The binder covers a stretch of a universal stress protein from Oceanospirillales where helices and adjoining loops present nonpolar side chains among charged and polar ones. It is a 77-residue minibinder with three helices, and the third makes most of the contacts.

Target sequence: MALPEINTILYTTSLGKHTRPVFRHAVKLAKALNAKIVMLHVVEPIGEMGSALIKNYLPTDLVKKMHDEGIEQIHQEMHQRIEKFCEEELNSLPGSIDLDIEYVIIEGNHTDSILNEAKKRDIQMIVMGAENTFGRHSHTTQQVAKHAKVPVVIVPTGKQFT

Starting binder sequence: GQAERELEAELERQRRLGYPEAYVQTFRRLAELYEKYSRGESPLTLAQLEKQAADLFAELFRLRDESYDQRYAVAAQ

The two are predicted to dock like this:
Amino acid sequence: MALPEINTILYTTSLGKHTRPVFRHAVKLAKALNAKIVMLHVVEPIGEMGSALIKNYLPTDLVKKMHDEGIEQIHQEMHQRIEKFCEEELNSLPGSIDLDIEYVIIEGNHTDSILNEAKKRDIQMIVMGAENTFGRHSHTTQQVAKHAKVPVVIVPTGKQFT
Amino acid sequence: GQAERELEAELERQRRLGYPEAYVQTFRRLAELYEKYSRGESPLTLAQLEKQAADLFAELFRLRDESYDQRYAVAAQ
Repeated sequence: MALPEINTILYTTSLGKHTRPVFRHAVKLAKALNAKIVMLHVVEPIGEMGSALIKNYLPTDLVKKMHDEGIEQIHQEMHQRIEKFCEEELNSLPGSIDLDIEYVIIEGNHTDSILNEAKKRDIQMIVMGAENTFGRHSHTTQQVAKHAKVPVVIVPTGKQFT
Repeated sequence: GQAERELEAELERQRRLGYPEAYVQTFRRLAELYEKYSRGESPLTLAQLEKQAADLFAELFRLRDESYDQRYAVAAQ
């Protein structure tokens, strides 16, 4: 009977240069709907890259430490992108942003992690970019759209390289 | 030597799996940095080594993350 309520939007992002239009759409939707944004970045497990480094070149503890630091650096970059967006697009001072954003990093398979977080968090809408960093249709986006149990907003990203 | 041949084989494996050349070269630099230090052939202090290794690893980590869809496309072929 009632129209769907949309209280939480999952914005999933790569950290490439071409993600700003996707985030702009997520912000527009969140503000219009008074919705919270869950900003998600999925990181592959240390996996084969870690094994290759440890087996022949670097100590195990060093590789683990650097991986943990890499994840923390991603977390800081996600925050910095939001601060920059607010300063440039919303004329806000850092720290006075009126966006309800939760920052999430998941280590895992990209498609599975996105779908699982959407279910776990009772997400009503997913916002993703159409293209990967090479300007081609993202496989992850296509698989999420195919399997998601909620609406997926796919935002075209222009190709701009400077 | 054997170590150099093993490194080149790993780099070639990375290319076949779809890693970009920037990743491959960053991996080489990181491996060679630590190898040189462990042999006593580096002028770096431990702190300098750790700083350079961390910077190279951070770049490698980003390049891996950015290459995900390309590597998946290669695997699907």

All structures and outcomes here are computed, and none has been confirmed by experiment. Each round makes one mutation in the baseline, the best binder so far, and is compared with it.

## Round 1: position 53

The first mutation is alanine 53 to glycine, in the binder's third helix, where the alanine only grazes target Met66. It is predicted to strengthen binding and enters the baseline. Gly53 is just as marginal a contact, but binder Glu50, Ala54 and Ala58 now meet target Lys65, Glu69 and Gln73, respectively. Removing the methyl group may let the two helices settle closer together.

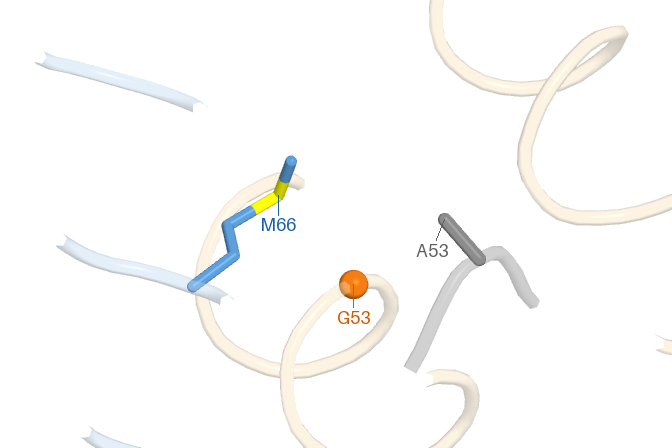
Alanine 53 to glycine beside target Met66, with the old side chain in gray, the new residue in orange and the target in blue. Here and below, any dashes link polar atoms that lie close in one sampled model; some don't hold up in repeat predictions, and the text doesn't count them.

## Round 2: position 72

Tyrosine 72 to serine removes a ring that rests against target His139 and hydrogen bonds to it. The mutation is predicted to be tolerated, with no clear change in rank, and the baseline stays. Ser72 has no lasting contact with the target, which suggests that this peripheral interaction contributes little.

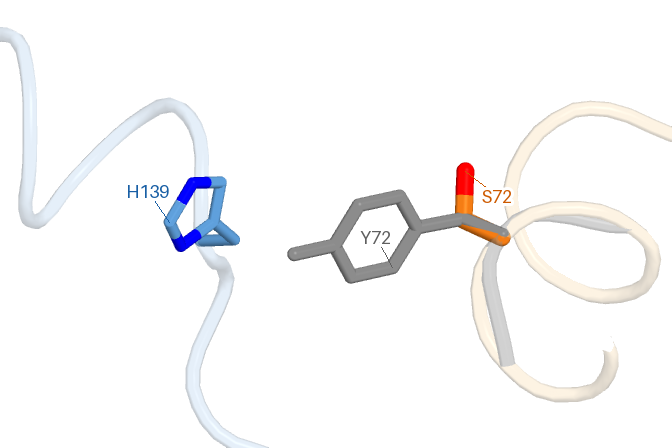
Tyrosine 72 to serine, with target His139.

## Round 3: position 68

Binder Tyr68 lies against target Glu44 and His110. Mutating tyrosine 68 to arginine is predicted to weaken binding. The arginine stays on His110 and adds a hydrogen bond there, but leaves Glu44, while binder Asp65 loses target His41 and Met78. A flat ring probably fills this site better than a flexible, charged chain.

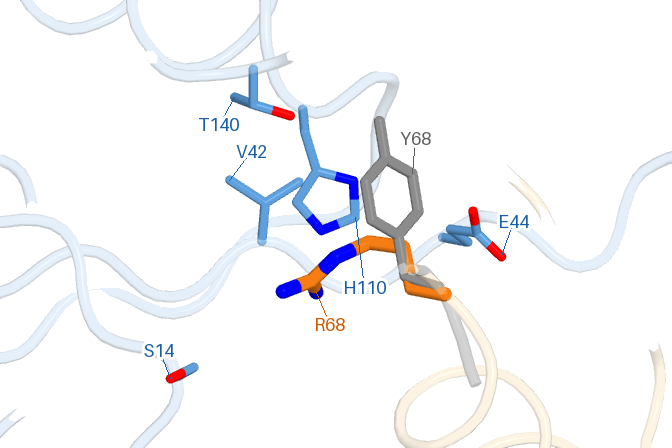
Tyrosine 68 to arginine among target residues including Glu44 and His110.

## Round 4: position 35

Glutamate 35 to phenylalanine replaces a second-helix residue that only brushes target Tyr57. The variant ranks about level with the baseline and is not kept. The new ring does lie against Tyr57, but binder Phe61 trades target Met49 and Gly70 for Val43, so gains and losses may cancel.

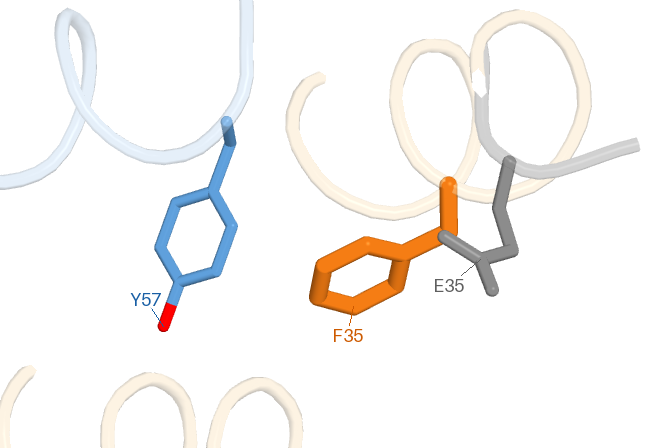
Glutamate 35 to phenylalanine next to target Tyr57.

## Round 5: position 69

Aspartate 69 to glutamate lengthens a side chain that nestles against target Asn132, Thr133 and Phe134, with hydrogen bonds to the side chain and backbone of Thr133. This variant ranks lower. Glu69 keeps Asn132 but bonds instead to target Ser138, Thr140 and the backbone of His139. Since the charge is unchanged, the likely cause is that the extra carbon carries the carboxylate past Thr133.

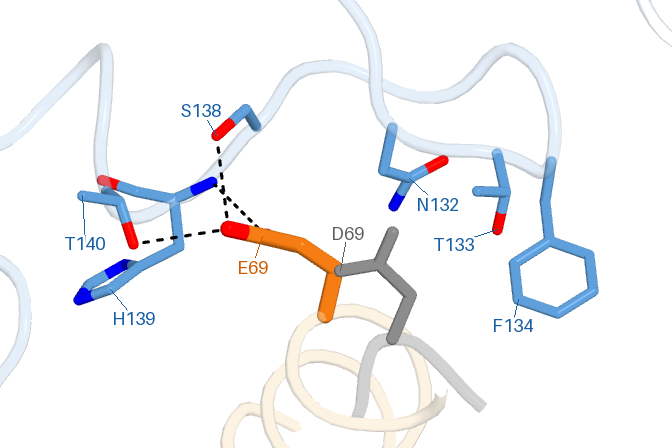
Aspartate 69 to glutamate, with target Asn132 to Phe134 and Ser138 to Thr140.

## Round 6: position 49

Early in the third helix, binder Leu49 touches target Leu62. Changing leucine 49 to valine is predicted to be advantageous, and the mutation is carried forward. Val49 holds the same contact, while binder Tyr34 gains target Thr60 and Val63, and binder Tyr37 reaches Leu62. The shorter side chain may give the second helix room to approach.

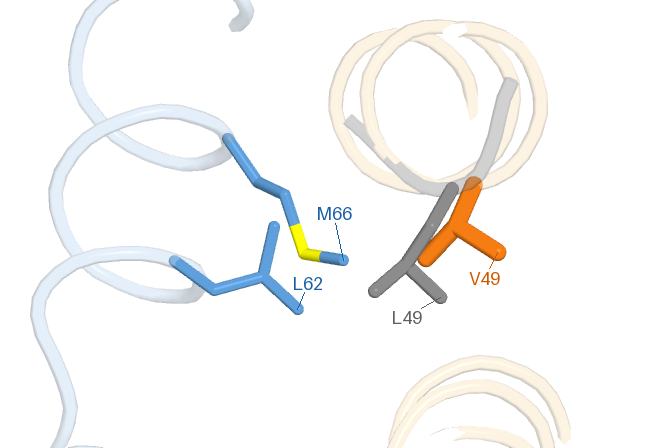
Leucine 49 to valine near target Leu62 and Met66.

## Round 7: position 58

Alanine 58 to tyrosine puts a large ring where a methyl group faces target Gly70 and Gln73. Predicted binding weakens sharply. The tyrosine contacts target Gln73, Ile74 and Glu77 and hydrogen bonds to the last, but the second-helix contacts gained with Val49 disappear. Its bulk plausibly disturbs the fit between the helices, at a cost the local gains cannot repay.

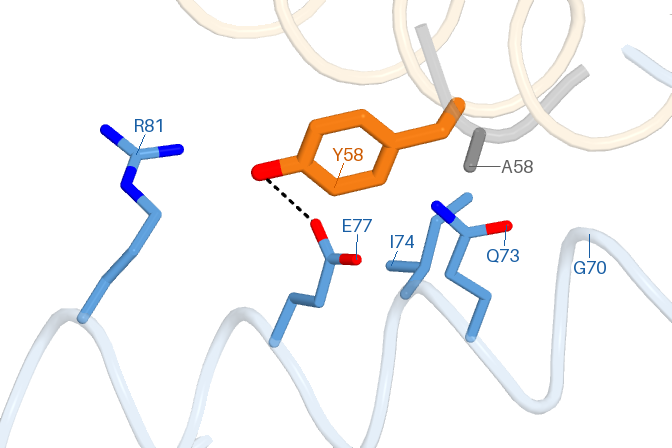
Alanine 58 to tyrosine, with target Gly70, Gln73, Ile74, Glu77 and Arg81.

## Round 8: position 72

Tyrosine 72 to asparagine puts a small amide in place of the ring that contacts target His139. The rank is essentially unchanged, and the baseline keeps its tyrosine. Like serine, asparagine finds no stable partner, again implying that the His139 contact is dispensable.

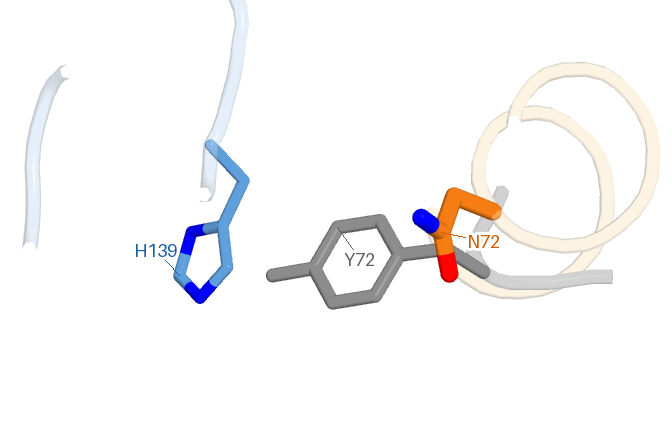
Tyrosine 72 to asparagine beside target His139.

## Round 9: position 34

Tyrosine 34 to phenylalanine removes the hydroxyl from a second-helix ring that touches target Thr60, Leu62 and Val63. The variant ranks higher and becomes the baseline. Phe34 sits among target Ile54, Tyr57, Leu58, Val63 and Met66, and binder Phe27 moves from target Leu53 and Tyr57 to Gly50 and Ile54. Without a hydroxyl that needs water or a hydrogen bond partner, the ring can probably sink into this nonpolar pocket.

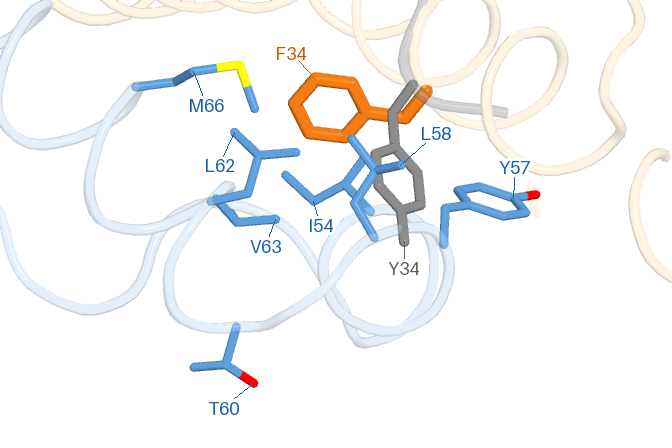
Tyrosine 34 to phenylalanine amid target residues including Ile54, Tyr57, Leu58, Val63 and Met66.

## Round 10: position 69

Aspartate 69 to serine shortens and neutralizes the residue that bonds to Thr133 in the target loop. The mutation is predicted to be severely damaging. Ser69 touches and hydrogen bonds to target Asn132 alone, and binder Asp65 loses target His41 and Met78. Together with the glutamate result, this suggests that the loop prefers a carboxylate held at aspartate's reach.

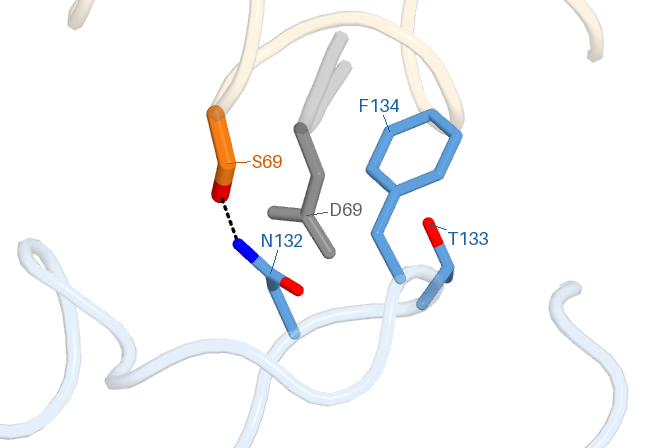
Aspartate 69 to serine, with target Asn132, Thr133 and Phe134.

## Round 11: position 70

Binder Gln70 leans on target Phe134 in the same loop. Mutating glutamine 70 to serine is predicted to weaken binding. Serine still touches Phe134 and nothing changes elsewhere, so the contacts do not explain the result.

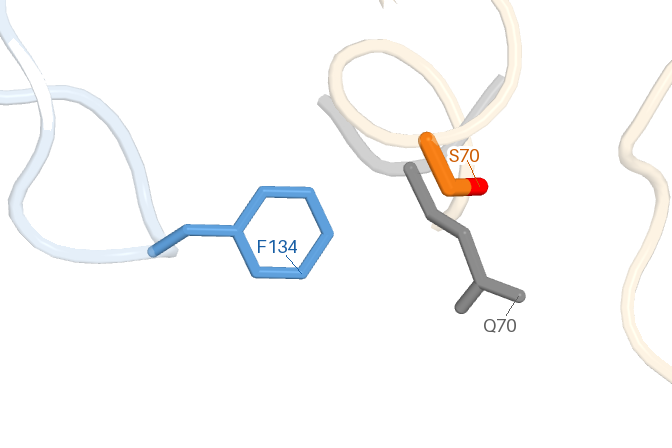
Glutamine 70 to serine next to target Phe134.

## Round 12: position 57

Phenylalanine 57 to leucine alters a third-helix residue surrounded by target Met49, Ile54, Met66 and His67. The variant ranks far lower. Leucine retains Met66 and His67 but no longer reaches Met49 or Ile54. Nonpolar character alone seems insufficient, and the ring is probably needed to span the site.

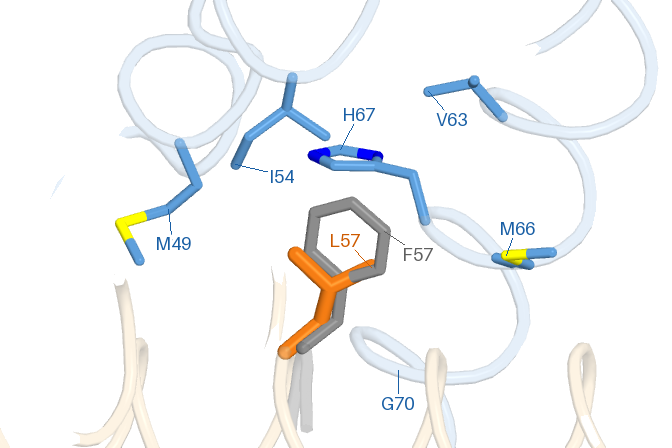
Phenylalanine 57 to leucine among target residues including Met49, Ile54, Met66 and His67.

## Round 13: position 61

One turn along, binder Phe61 fills a pocket formed by target Ile46, Met49, His67, Gly70, Ile71 and Ile74. Phenylalanine 61 to proline is predicted to weaken binding greatly. Proline makes no persistent contact, and the binder shifts on the target. The emptied pocket is a likely cause, and proline may also distort the helix because it lacks a backbone hydrogen bond donor.

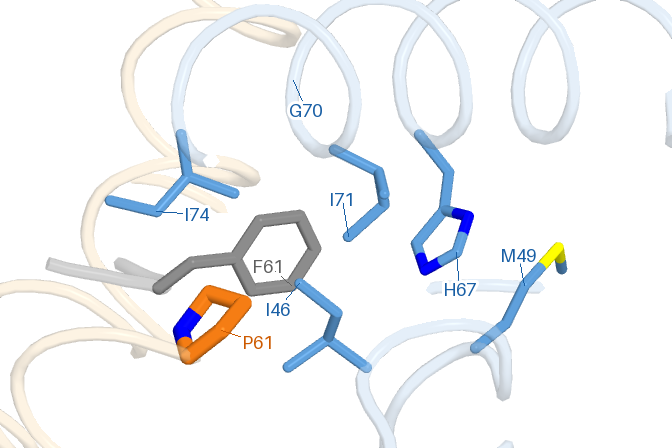
Phenylalanine 61 to proline, with target Ile46, Met49, His67, Gly70, Ile71 and Ile74.

## Round 14: position 23

Tyrosine 23 to leucine replaces a second-helix ring resting on target Met49. The result ranks below the baseline. Leu23 still touches Met49, which gains binder Gln14, Tyr19 and Phe27 as neighbors but loses Leu60 and Phe61. The tyrosine may help hold this methionine against the third helix.

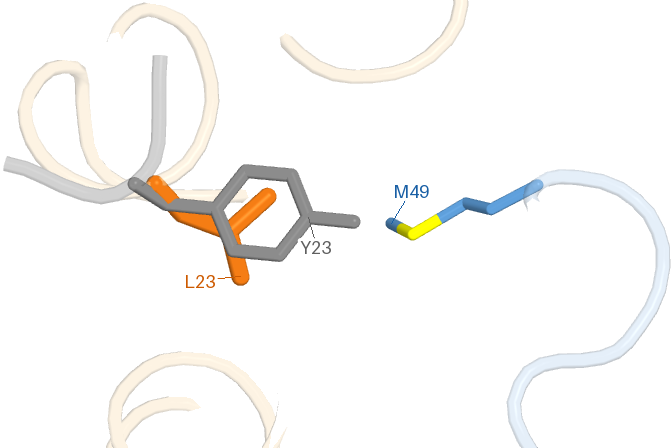
Tyrosine 23 to leucine beside target Met49.

## Round 15: position 62

Binder Arg62 lies along target Ile74 and forms a salt bridge with target Glu77. Arginine 62 to alanine is predicted to be damaging. Alanine loses the salt bridge and scarcely reaches Ile74. Both the charge and the long aliphatic stem may matter, though this mutation cannot separate them.

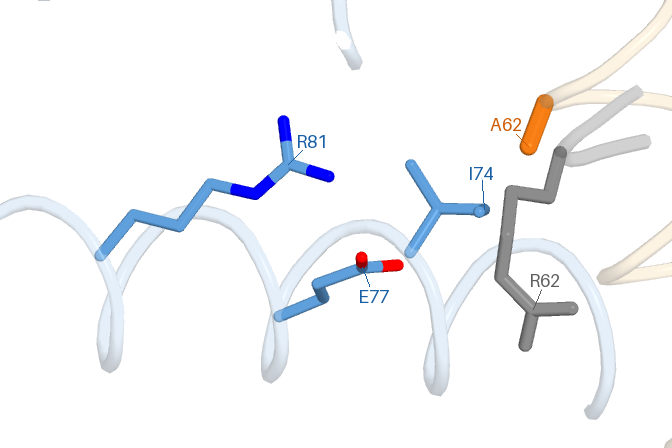
Arginine 62 to alanine, with target Ile74, Glu77 and Arg81.

## Round 16: position 61

Phenylalanine 61 to methionine substitutes a flexible nonpolar chain for the ring lodged between the target's Met49 loop and Ile74 helix. The variant ranks lower. Methionine touches only target His67 and Gly70, and the binder again changes position. The penalty is smaller than with proline, consistent with a residue that suits a helix but only partly fills the pocket.

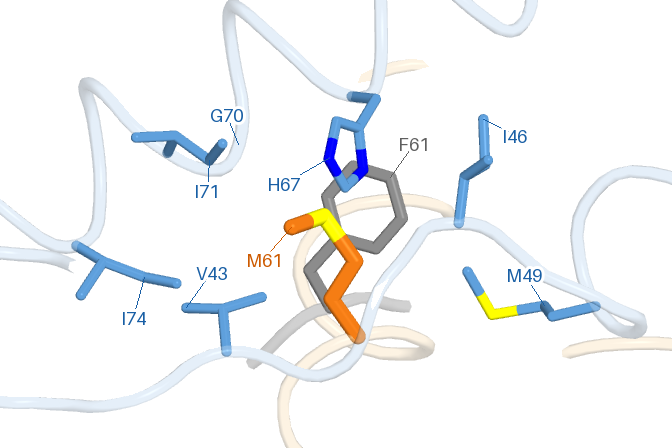
Phenylalanine 61 to methionine amid target residues including Met49, His67, Gly70 and Ile74.

## Round 17: position 34

Phenylalanine 34 to asparagine exchanges the ring among target Ile54, Tyr57, Leu58, Val63 and Met66 for a small polar group. Binding is predicted to weaken. Asn34 keeps only Leu58. Since tyrosine also ranks below phenylalanine, the pocket appears to favor a side chain that is both large and nonpolar.

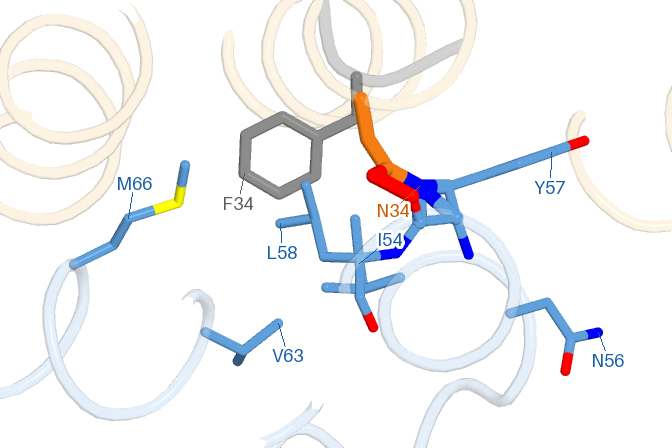
Phenylalanine 34 to asparagine, with target residues including Ile54, Tyr57, Leu58 and Met66.

## Round 18: position 50

Binder Glu50 touches target Leu62 and forms a salt bridge with target Lys65. With glutamate 50 to valine, the design ranks lower. Valine contacts target Lys65 and Met66 but cannot pair with the lysine's charge. The lost salt bridge is the simplest explanation, although contacts also rearrange elsewhere.

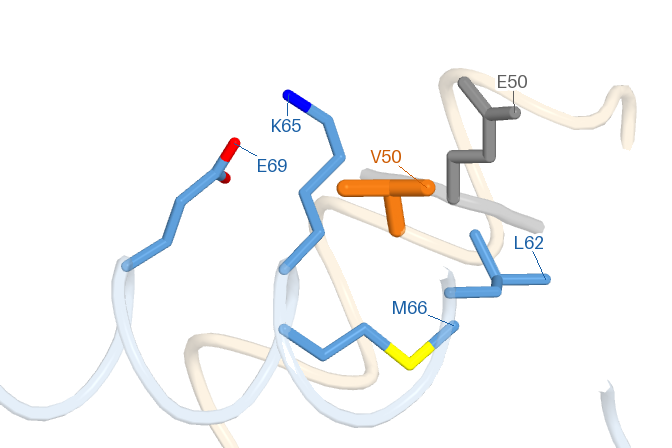
Glutamate 50 to valine near target Leu62, Lys65, Met66 and Glu69.

## The resulting design

The best design of the series combines alanine 53 to glycine, leucine 49 to valine and tyrosine 34 to phenylalanine. It ranks far higher than the start, and its interface is predicted with confidence.

Final binder sequence: GQAERELEAELERQRRLGYPEAYVQTFRRLAELFEKYSRGESPLTLAQVEKQGADLFAELFRLRDESYDQRYAVAAQ

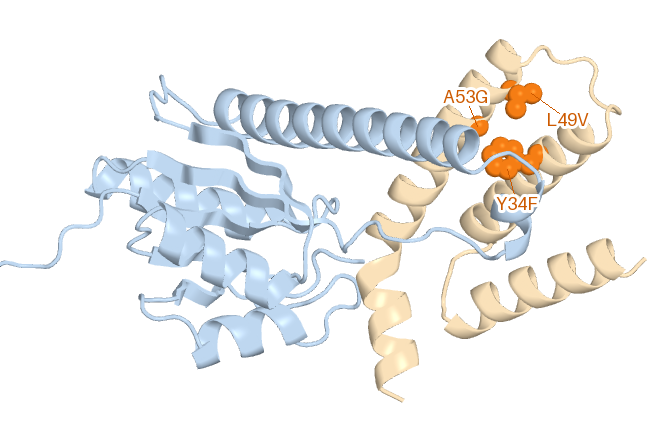
The whole final complex, with the target in pale blue, the binder in pale orange and the side chains that differ from the start as orange spheres.

The predictions favor an interface built on binder Phe34, Phe57 and Phe61, whose rings cover the largely nonpolar surface around target Met49, Ile54, Met66 and Ile74. Binder Tyr23 appears to support this core. Nearby, smaller residues are preferred: valine over leucine at binder position 49, glycine over alanine at 53 and alanine over tyrosine at 58.

Around the core, the predictions favor well-matched polar residues. These are binder Asp69 at target Thr133, binder Arg62 opposite target Glu77, binder Glu50 opposite target Lys65, and binder Tyr68 across target Glu44 and His110. Glutamine is preferred to serine at binder position 70, while positions 35 and 72 tolerate the substitutions tried.

The changes to avoid, by these predictions, are shrinking the core rings or making them polar, putting proline at binder position 61, adding bulk at 58, removing the salt bridges at 50 and 62, and altering the length or charge of binder Asp69.